Variants of a minibinder against NADH-quinone oxidoreductase subunit E

The target was NADH-quinone oxidoreductase subunit E from Planctomycetota: MPPAKELGEEQAVNDKQTPTEVPCETGRQILSEGLRDRIRAYLPRYPSPRAVVLPALHLIQQELGCVPPQAVRELAALLGIPAPEIQDTLTFYGFFKQHKPLGKYRVWVCRSLSCAICGGEDLLGYLQEKWQIEPGDTTADGRFTLEAAECLGACEMAPAVLINETIHARVTREKLDEILDQLP

The starting binder was: GLAFLRRKMEKIEELLKEFKAAKSPEEKERIAEQILAELIEFKYNGKSMPEFPMYQLFINRFIYIIFNQ

Computed backbone of the complex, before any changes:
């Protein structure tokens, strides 16, 4: 019996908001065997186990809604990579969340300093006020996760908003509302 | 530095054009694997670059495109 628990048991894993697929705080094994098999299938296709980390983190986030710390530990064991190294990759790319599931749409907005320098509207502040959330949070209806992004330094695009694969340039408050209202 | 990031972004943009132009799911997947390997290698070879956040929007877009193929 290993004395170091394999679980983050100190978290009191009774997270009522995750009754099925988003066990962000459970201490038990959370990567299903099917998910593990999908991750293992990447190993012969990539140059090294390190190269599998990004697509593996994606599969985990897609299935669980986030990448809980327990999933990082389980992925580390699966790939033979130290858990801190996987955490480094997760933290280095701003694409992954560990503690709260993503909303349906992820809305990345340029920070307001870039907009002020180029004369653009403060869209990040606008959405924070409209949605009553902070960057990194998801709206109460679960539709939008607000994200702040660093400026691209290109005034011809400012302010820029990324939703899914589309970067919208020179976005006004009115255009932003229109774009968001038309999402399914 | 900044020159390294620009060259890396340009390489990935070229691969993304090939990804979008590819006609078969198998070819798209192969190109996506190349881009993902570049991103991981980039991180391990250039981890301390302070300029990386300047490209955050584009990096997130690249990752989204590849993963929602």
């Amino acid at each position: 019996m290993p004395p170091a628990k394999e679980l983050g048991e100190e978290q009191a894993v009774n997270d009522k908001q995750t009754p099925t697929e988003v066990p962000c705080e459970t201490g038990r094994q959370i990567l299903s065997e099917g998910l593990r098999d999908r991750i293992r299938a990447y190993l012969p296709r990539y140059p090294s186990p390190r190269a599998v980390v990004l697509p593996a983190l994606h599969l985990i986030q897609q299935e669980l809604g986030c990448v809980p710390p327990q999933a990082v530990r389980e992925l580390a064991a699966l790939l033979g990579i130290p858990a801190p190294e996987i955490q480094d990759t997760l933290t280095f790319y701003g694409f992954f969340k560990q503690h709260k599931p993503l909303g349906k749409y992820r809305v990345w907005v340029c920070r307001s300093l870039s907009c002020a320098i180029c004369g653009g509207e403060d869209l990040l502040g606008y959405l924070q006020e409209k949605w009553q959330i902070e960057p990194g949070d998801t709206t109460a209806d679960g539709r939008f996760t607000l994200e702040a992004a660093e400026c691209l330094g290109a005034c011809e695009m400012a302010p820029a908003v990324l939703i899914n694969e589309t970067i919208h340039a020179r976005v006004t408050r009115e255009k932003l509302d229109e774009i968001l209202d038309q999402l399914p | 530095g900044l020159a390294f990031l620009r060259r890396k972004m340009e390489k990935i943009e070229e691969l993304l054009k090939e990804f979008k132009a590819a006609k078969s799911p198998e070819e798209k997947e192969r190109i996506a694997e190349q881009i993902l390997a570049e991103l991981i290698e980039f991180k391990y070879n250039g981890k301390s670059m302070p300029e990386f956040p300047m490209y955050q929007l584009f990096i997130n877009r690249f990752i989204y495109i590849i993963f929602n193929q």

All structures and binding outcomes here were computed predictions, with no experiments behind them.

Round 1 made the edit Ala37Val in the binder's second helix, where alanine rested against target Pro47. Predicted binding improved, and this variant became the parent, the best design so far and the base for further edits. Valine kept Pro47 and also reached target Tyr46, probably covering more of that nonpolar surface, although binder Ile40 lost touch with target Arg50.

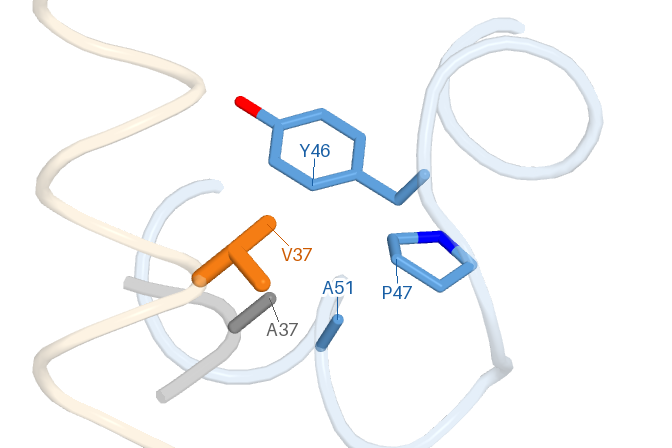
Ala37Val, with the old side chain in gray, the new one in orange, and target Tyr46, Pro47 and Ala51 in blue. Only one of the repeated predictions is pictured each time, with dashes for its possible hydrogen bonds; a bond that most other predictions lack is treated as absent in the text.

Round 2 combined Glu33Tyr in the second helix with Met54Leu and Arg61Lys in the third. Glu33 had paired with target Arg45 and touched Tyr46, Met54 had grazed target Cys151 and Leu152, and Arg61 had lain across target Leu162, Glu165 and Ile167, hydrogen bonding to the Glu165 backbone. Predicted binding was greatly reduced, and the parent stayed. No reliable bound arrangement emerged; losing the salt bridge or arginine's hydrogen-bond geometry may have mattered, but the edits could not be separated.

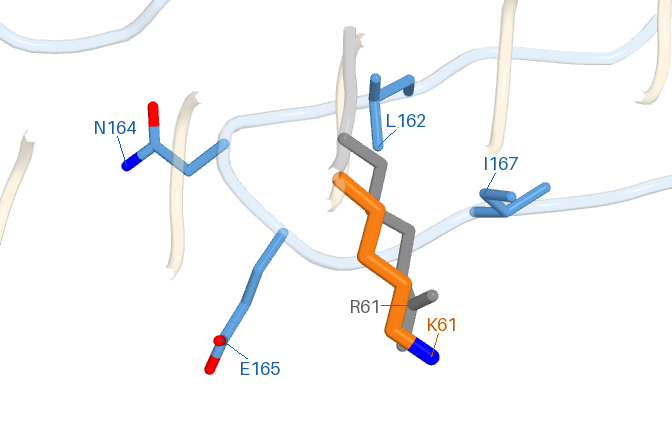
Arg61Lys laid onto the parent's pose, near target Leu162, Glu165 and Ile167.

Round 3 tried Tyr44His in the second helix, replacing a ring that touched target Arg50 and hydrogen bonded to Glu85. Predicted binding was essentially unchanged, and the edit was not kept. The shorter histidine made no consistent target contact, suggesting that tyrosine's interactions contributed little overall.

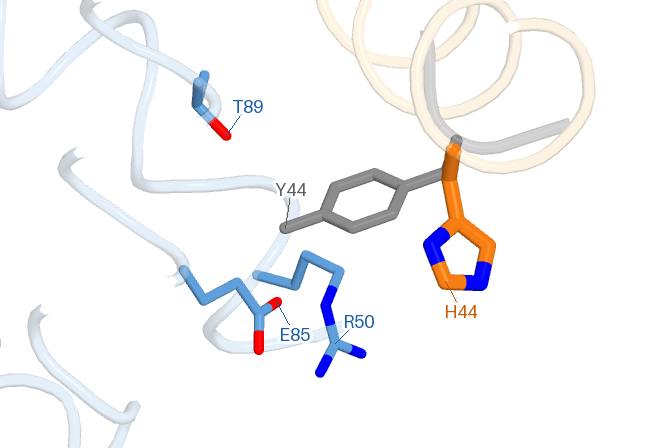
Tyr44His beside target Arg50, Glu85 and Thr89.

Round 4 tested Arg61Glu, changing the residue that spanned target Leu162, Glu165 and Ile167. This sharply reduced predicted binding, so arginine remained. The binder could not be placed with confidence. Glutamate cannot donate arginine's backbone hydrogen bond, and its charge probably repelled target Glu165.

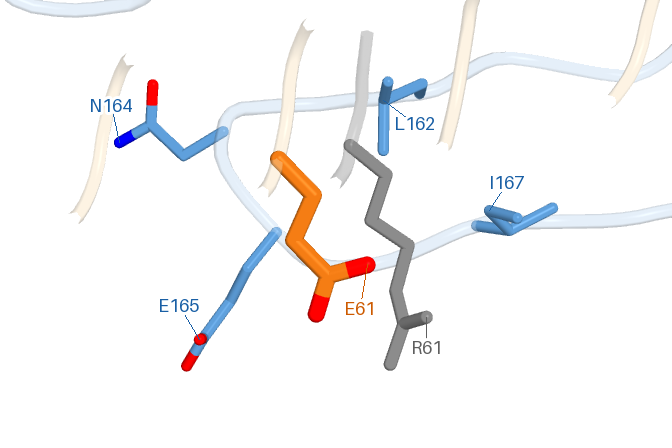
Arg61Glu on the parent's pose, with target Leu162, Glu165 and Ile167.

Round 5 introduced Phe67Thr near the end of the third helix, where the ring nestled against target His58, Phe95 and Phe96. A large reduction in predicted binding ruled it out. The modelled complex was uncertain, but small, polar threonine seemed a poor substitute in such an aromatic patch.

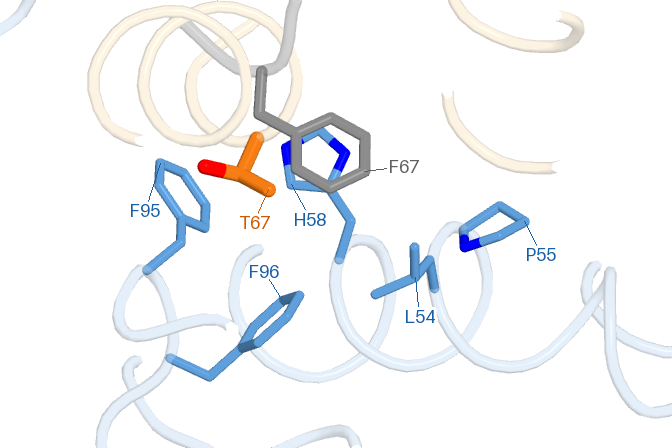
Phe67Thr on the parent's pose, facing target His58, Phe95 and Phe96.

Round 6 made Ile65Tyr, at a third-helix position that touched only target Glu165. Predicted binding was strongly reduced, and isoleucine stayed. There was no dependable pose to inspect, and the modest original contact did not explain so large an effect.

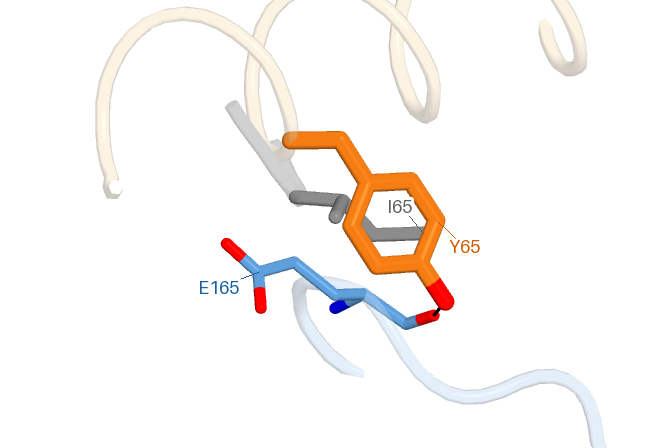
Ile65Tyr next to target Glu165.

Round 7 joined Leu36Val and Ile40Leu, both in the second helix, with Phe67Arg. Leu36 had contacted target Leu54 and Pro55, Ile40 target Ala51 and Leu54, and Phe67 the aromatic patch. The set greatly reduced predicted binding and was dropped. No convincing complex was modelled. Either reshaping the nonpolar contacts or putting a charge among the rings could have been responsible.

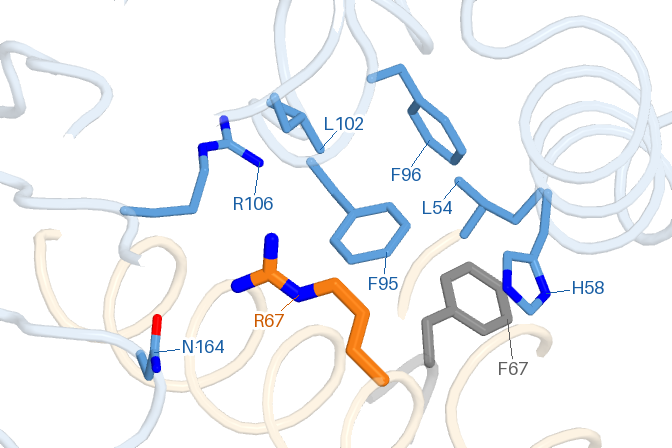
Phe67Arg on the parent's pose, near target His58, Phe95, Phe96 and Arg106.

Round 8 tried Leu57Ser in the third helix, where leucine sat against target Trp108, Ala149 and Leu162. Predicted binding improved, making this the parent. Serine only brushed target Glu150, while binder Gln56 lost its hydrogen bond to that residue's backbone and binder Phe58 left target Met157 and Ile167. The helix may have settled differently, but these losses did not explain the gain.

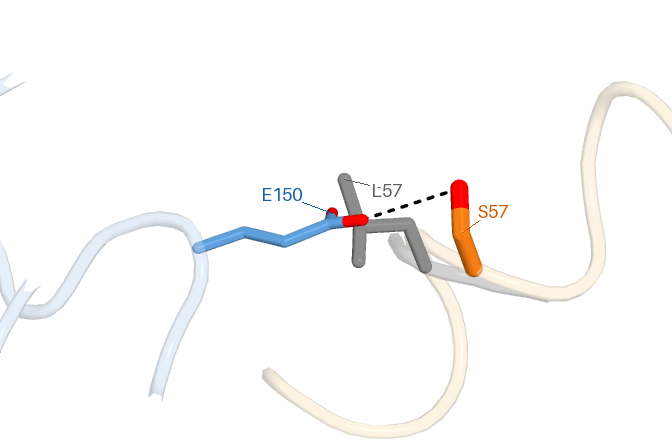
Leu57Ser beside target Glu150, with the old binder laid onto the new pose.

Round 9 combined Tyr44His, Asn60Gly and Phe67Ser. Tyr44 had met target Arg50 and Glu85, Asn60 had hydrogen bonded to the backbone of target Gly94, and Phe67 had occupied the aromatic patch, its backbone bonding to target His58. Predicted binding was much reduced, and none was kept. The pose was unreliable. Since Tyr44His alone had been neutral earlier, the likelier causes were the missing Phe67 ring or glycine loosening the third helix.

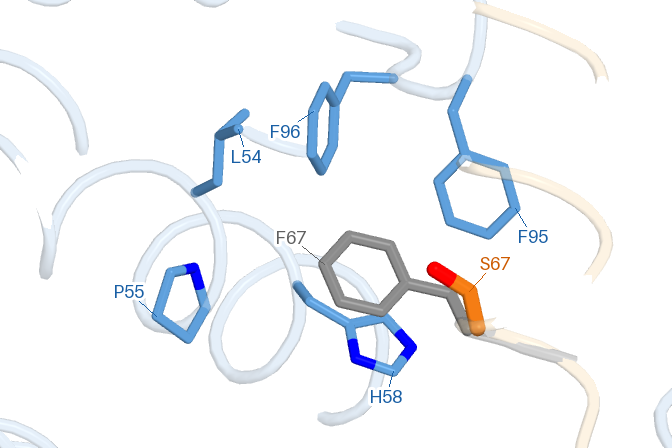
Phe67Ser on the parent's pose, with target His58, Phe95 and Phe96.

Round 10 tested Phe67Ile at the same contact with target His58, Phe95 and Phe96. It too reduced predicted binding severely and was discarded. No trustworthy pose resulted. Hydrophobicity alone was apparently insufficient, and the site probably needed phenylalanine's reach and flat face.

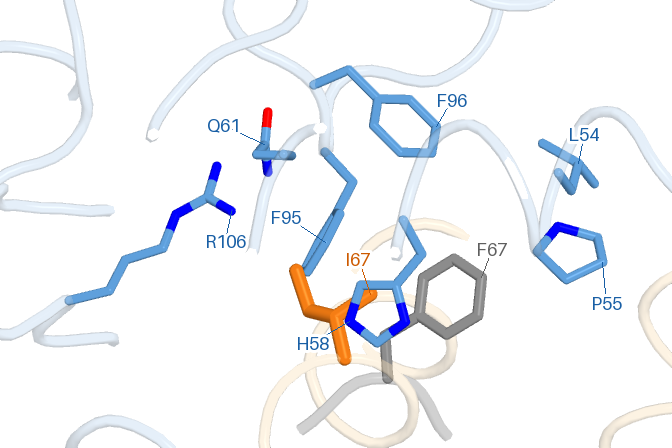
Phe67Ile on the parent's pose, among target Pro55, His58, Phe95 and Phe96.

Round 11 made Asn60His, replacing the amide bonded to the backbone of target Gly94. Predicted binding was heavily reduced, leaving the parent in place. Histidine bonded to the backbone of target Tyr93 instead and pressed against Tyr93 and Gly94, while target Phe92 traded binder Gln56 for Lys47. The larger ring may have disturbed the fit along this loop despite its new contacts.

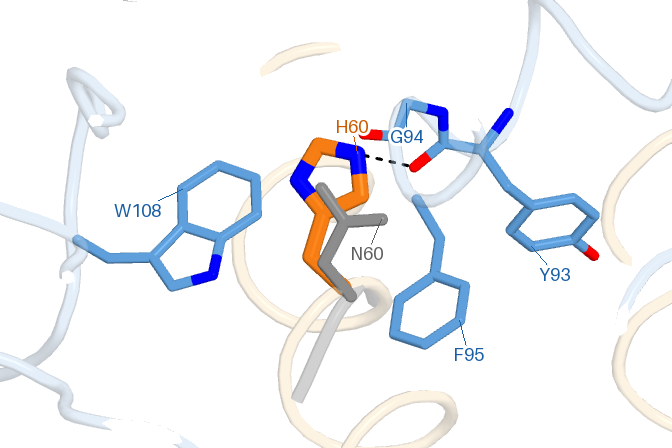
Asn60His near target Tyr93, Gly94 and Trp108, with the old binder laid onto the new pose.

Round 12 brought together Leu36Tyr, Tyr44Asn and the third-helix edit Ile63Leu. Leu36 had touched target Leu54 and Pro55, Tyr44 target Arg50 and Glu85, and Ile63 target Leu54, Tyr93 and Phe95. With predicted binding greatly reduced, the set was rejected. Tyr36 added target Tyr46, Asn44 had no lasting partner, and Leu63 lost target Leu54. Binder Val37 and Ile40 also lost target Tyr46 and Ala51, respectively, so the bulky tyrosine may have displaced its neighbors, though its effect was not isolated.

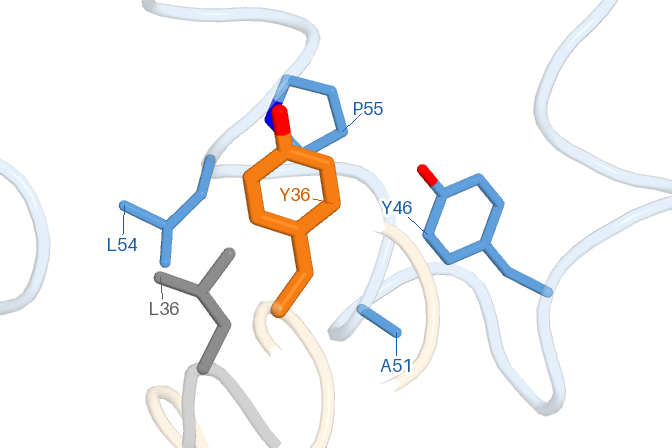
Leu36Tyr among target Tyr46, Ala51, Leu54 and Pro55.

Round 13 combined Lys43Leu and Lys47Phe in the second helix with Gln56Leu in the third. Both lysines had formed salt bridges with target Asp88, Lys43 had also hydrogen bonded to target Thr89, and Lys43 and Gln56 had touched target Phe92. Predicted binding was steeply reduced, and the parent stood. The binder's placement was uncertain, plausibly because nonpolar side chains could not replace those polar interactions.

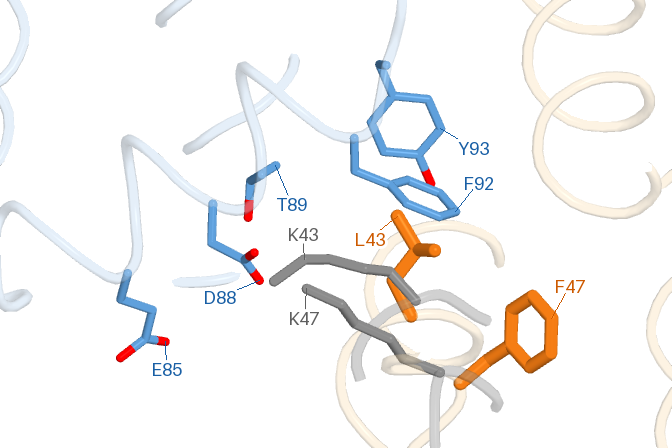
Lys43Leu and Lys47Phe on the parent's pose, near target Asp88, Thr89 and Phe92.

Round 14 made Ser57Leu, Phe58Gln and Ile63Leu in the third helix. Ser57 had skimmed target Glu150, Phe58 had no regular partner, and Ile63 had contacted target Leu54, Tyr93 and Phe95. Together they improved predicted binding and were carried forward. The restored Leu57 met target Trp108, Cys151, Leu162 and Ile167 and made a backbone-to-backbone hydrogen bond with Glu150. Gln58 lightly touched target Cys151, Leu152 and Ile167, Leu63 kept target Tyr93 and Phe95, and binder Lys20 paired with target Glu165. Given round 8, leucine's value at position 57 probably depended on the accompanying edits.

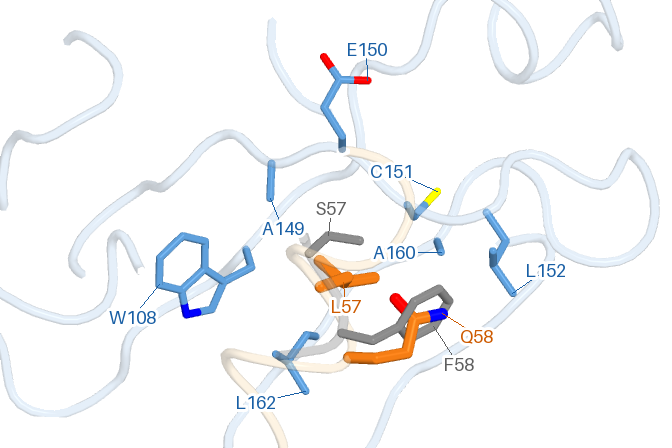
Ser57Leu and Phe58Gln near target Trp108, Glu150, Cys151 and Leu162, with the old binder laid onto the new pose.

Round 15 tried Phe42Ile in the second helix, where the ring had only grazed target Tyr93. Predicted binding improved, and the edit was kept. Isoleucine settled against target Phe92, perhaps fitting more easily than the larger ring. The gain came even though binder Lys20 and Lys43 lost their salt bridges and Leu63 lost contact with target Tyr93.

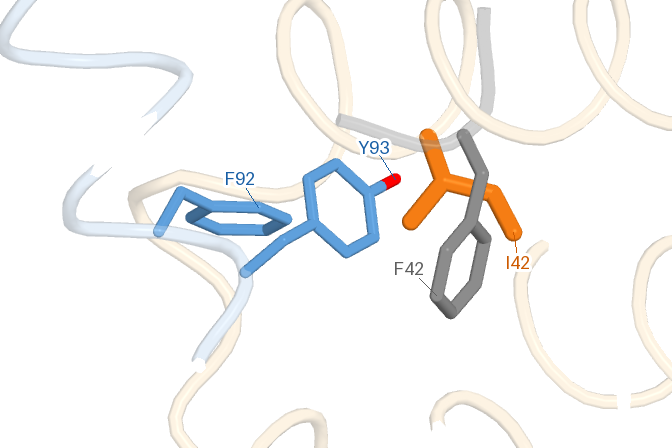
Phe42Ile beside target Phe92 and Tyr93.

That variant was the best overall, carrying Ala37Val, Phe42Ile, Phe58Gln and Ile63Leu, with a confidently modelled interface and predicted binding greatly improved over the start. Its sequence was: GLAFLRRKMEKIEELLKEFKAAKSPEEKERIAEQILVELIEIKYNGKSMPEFPMYQLQINRFLYIIFNQ

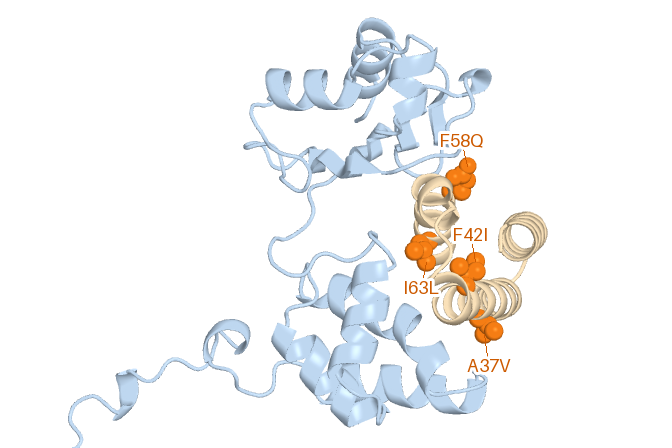
The final complex, with the target pale blue, the binder pale orange, and side chains that differ from the start as orange spheres.

On the binder's second helix, the predictions favored medium-sized aliphatic residues: Leu36, Val37 and Ile40 against the target surface from Tyr46 to Pro55, and Ile42 against target Phe92. The best design also retained complementary charges, with Glu29 and Glu33 facing target Arg45 and Lys43 and Lys47 near target Asp88, though none was tested alone. Position 44 tolerated histidine.

On the third helix, they favored aromatic Phe67 against target His58 and Phe95, Arg61 reaching the backbone of target Glu165, compact Asn60 and aliphatic Ile65. Leu57 suited the target's strands when accompanied by Gln58 and Leu63. The predictions argued against removing the ring at 67, reversing the charge at 61, introducing histidine at 60 or tyrosine at 65, and making positions 43, 47 and 56 nonpolar together.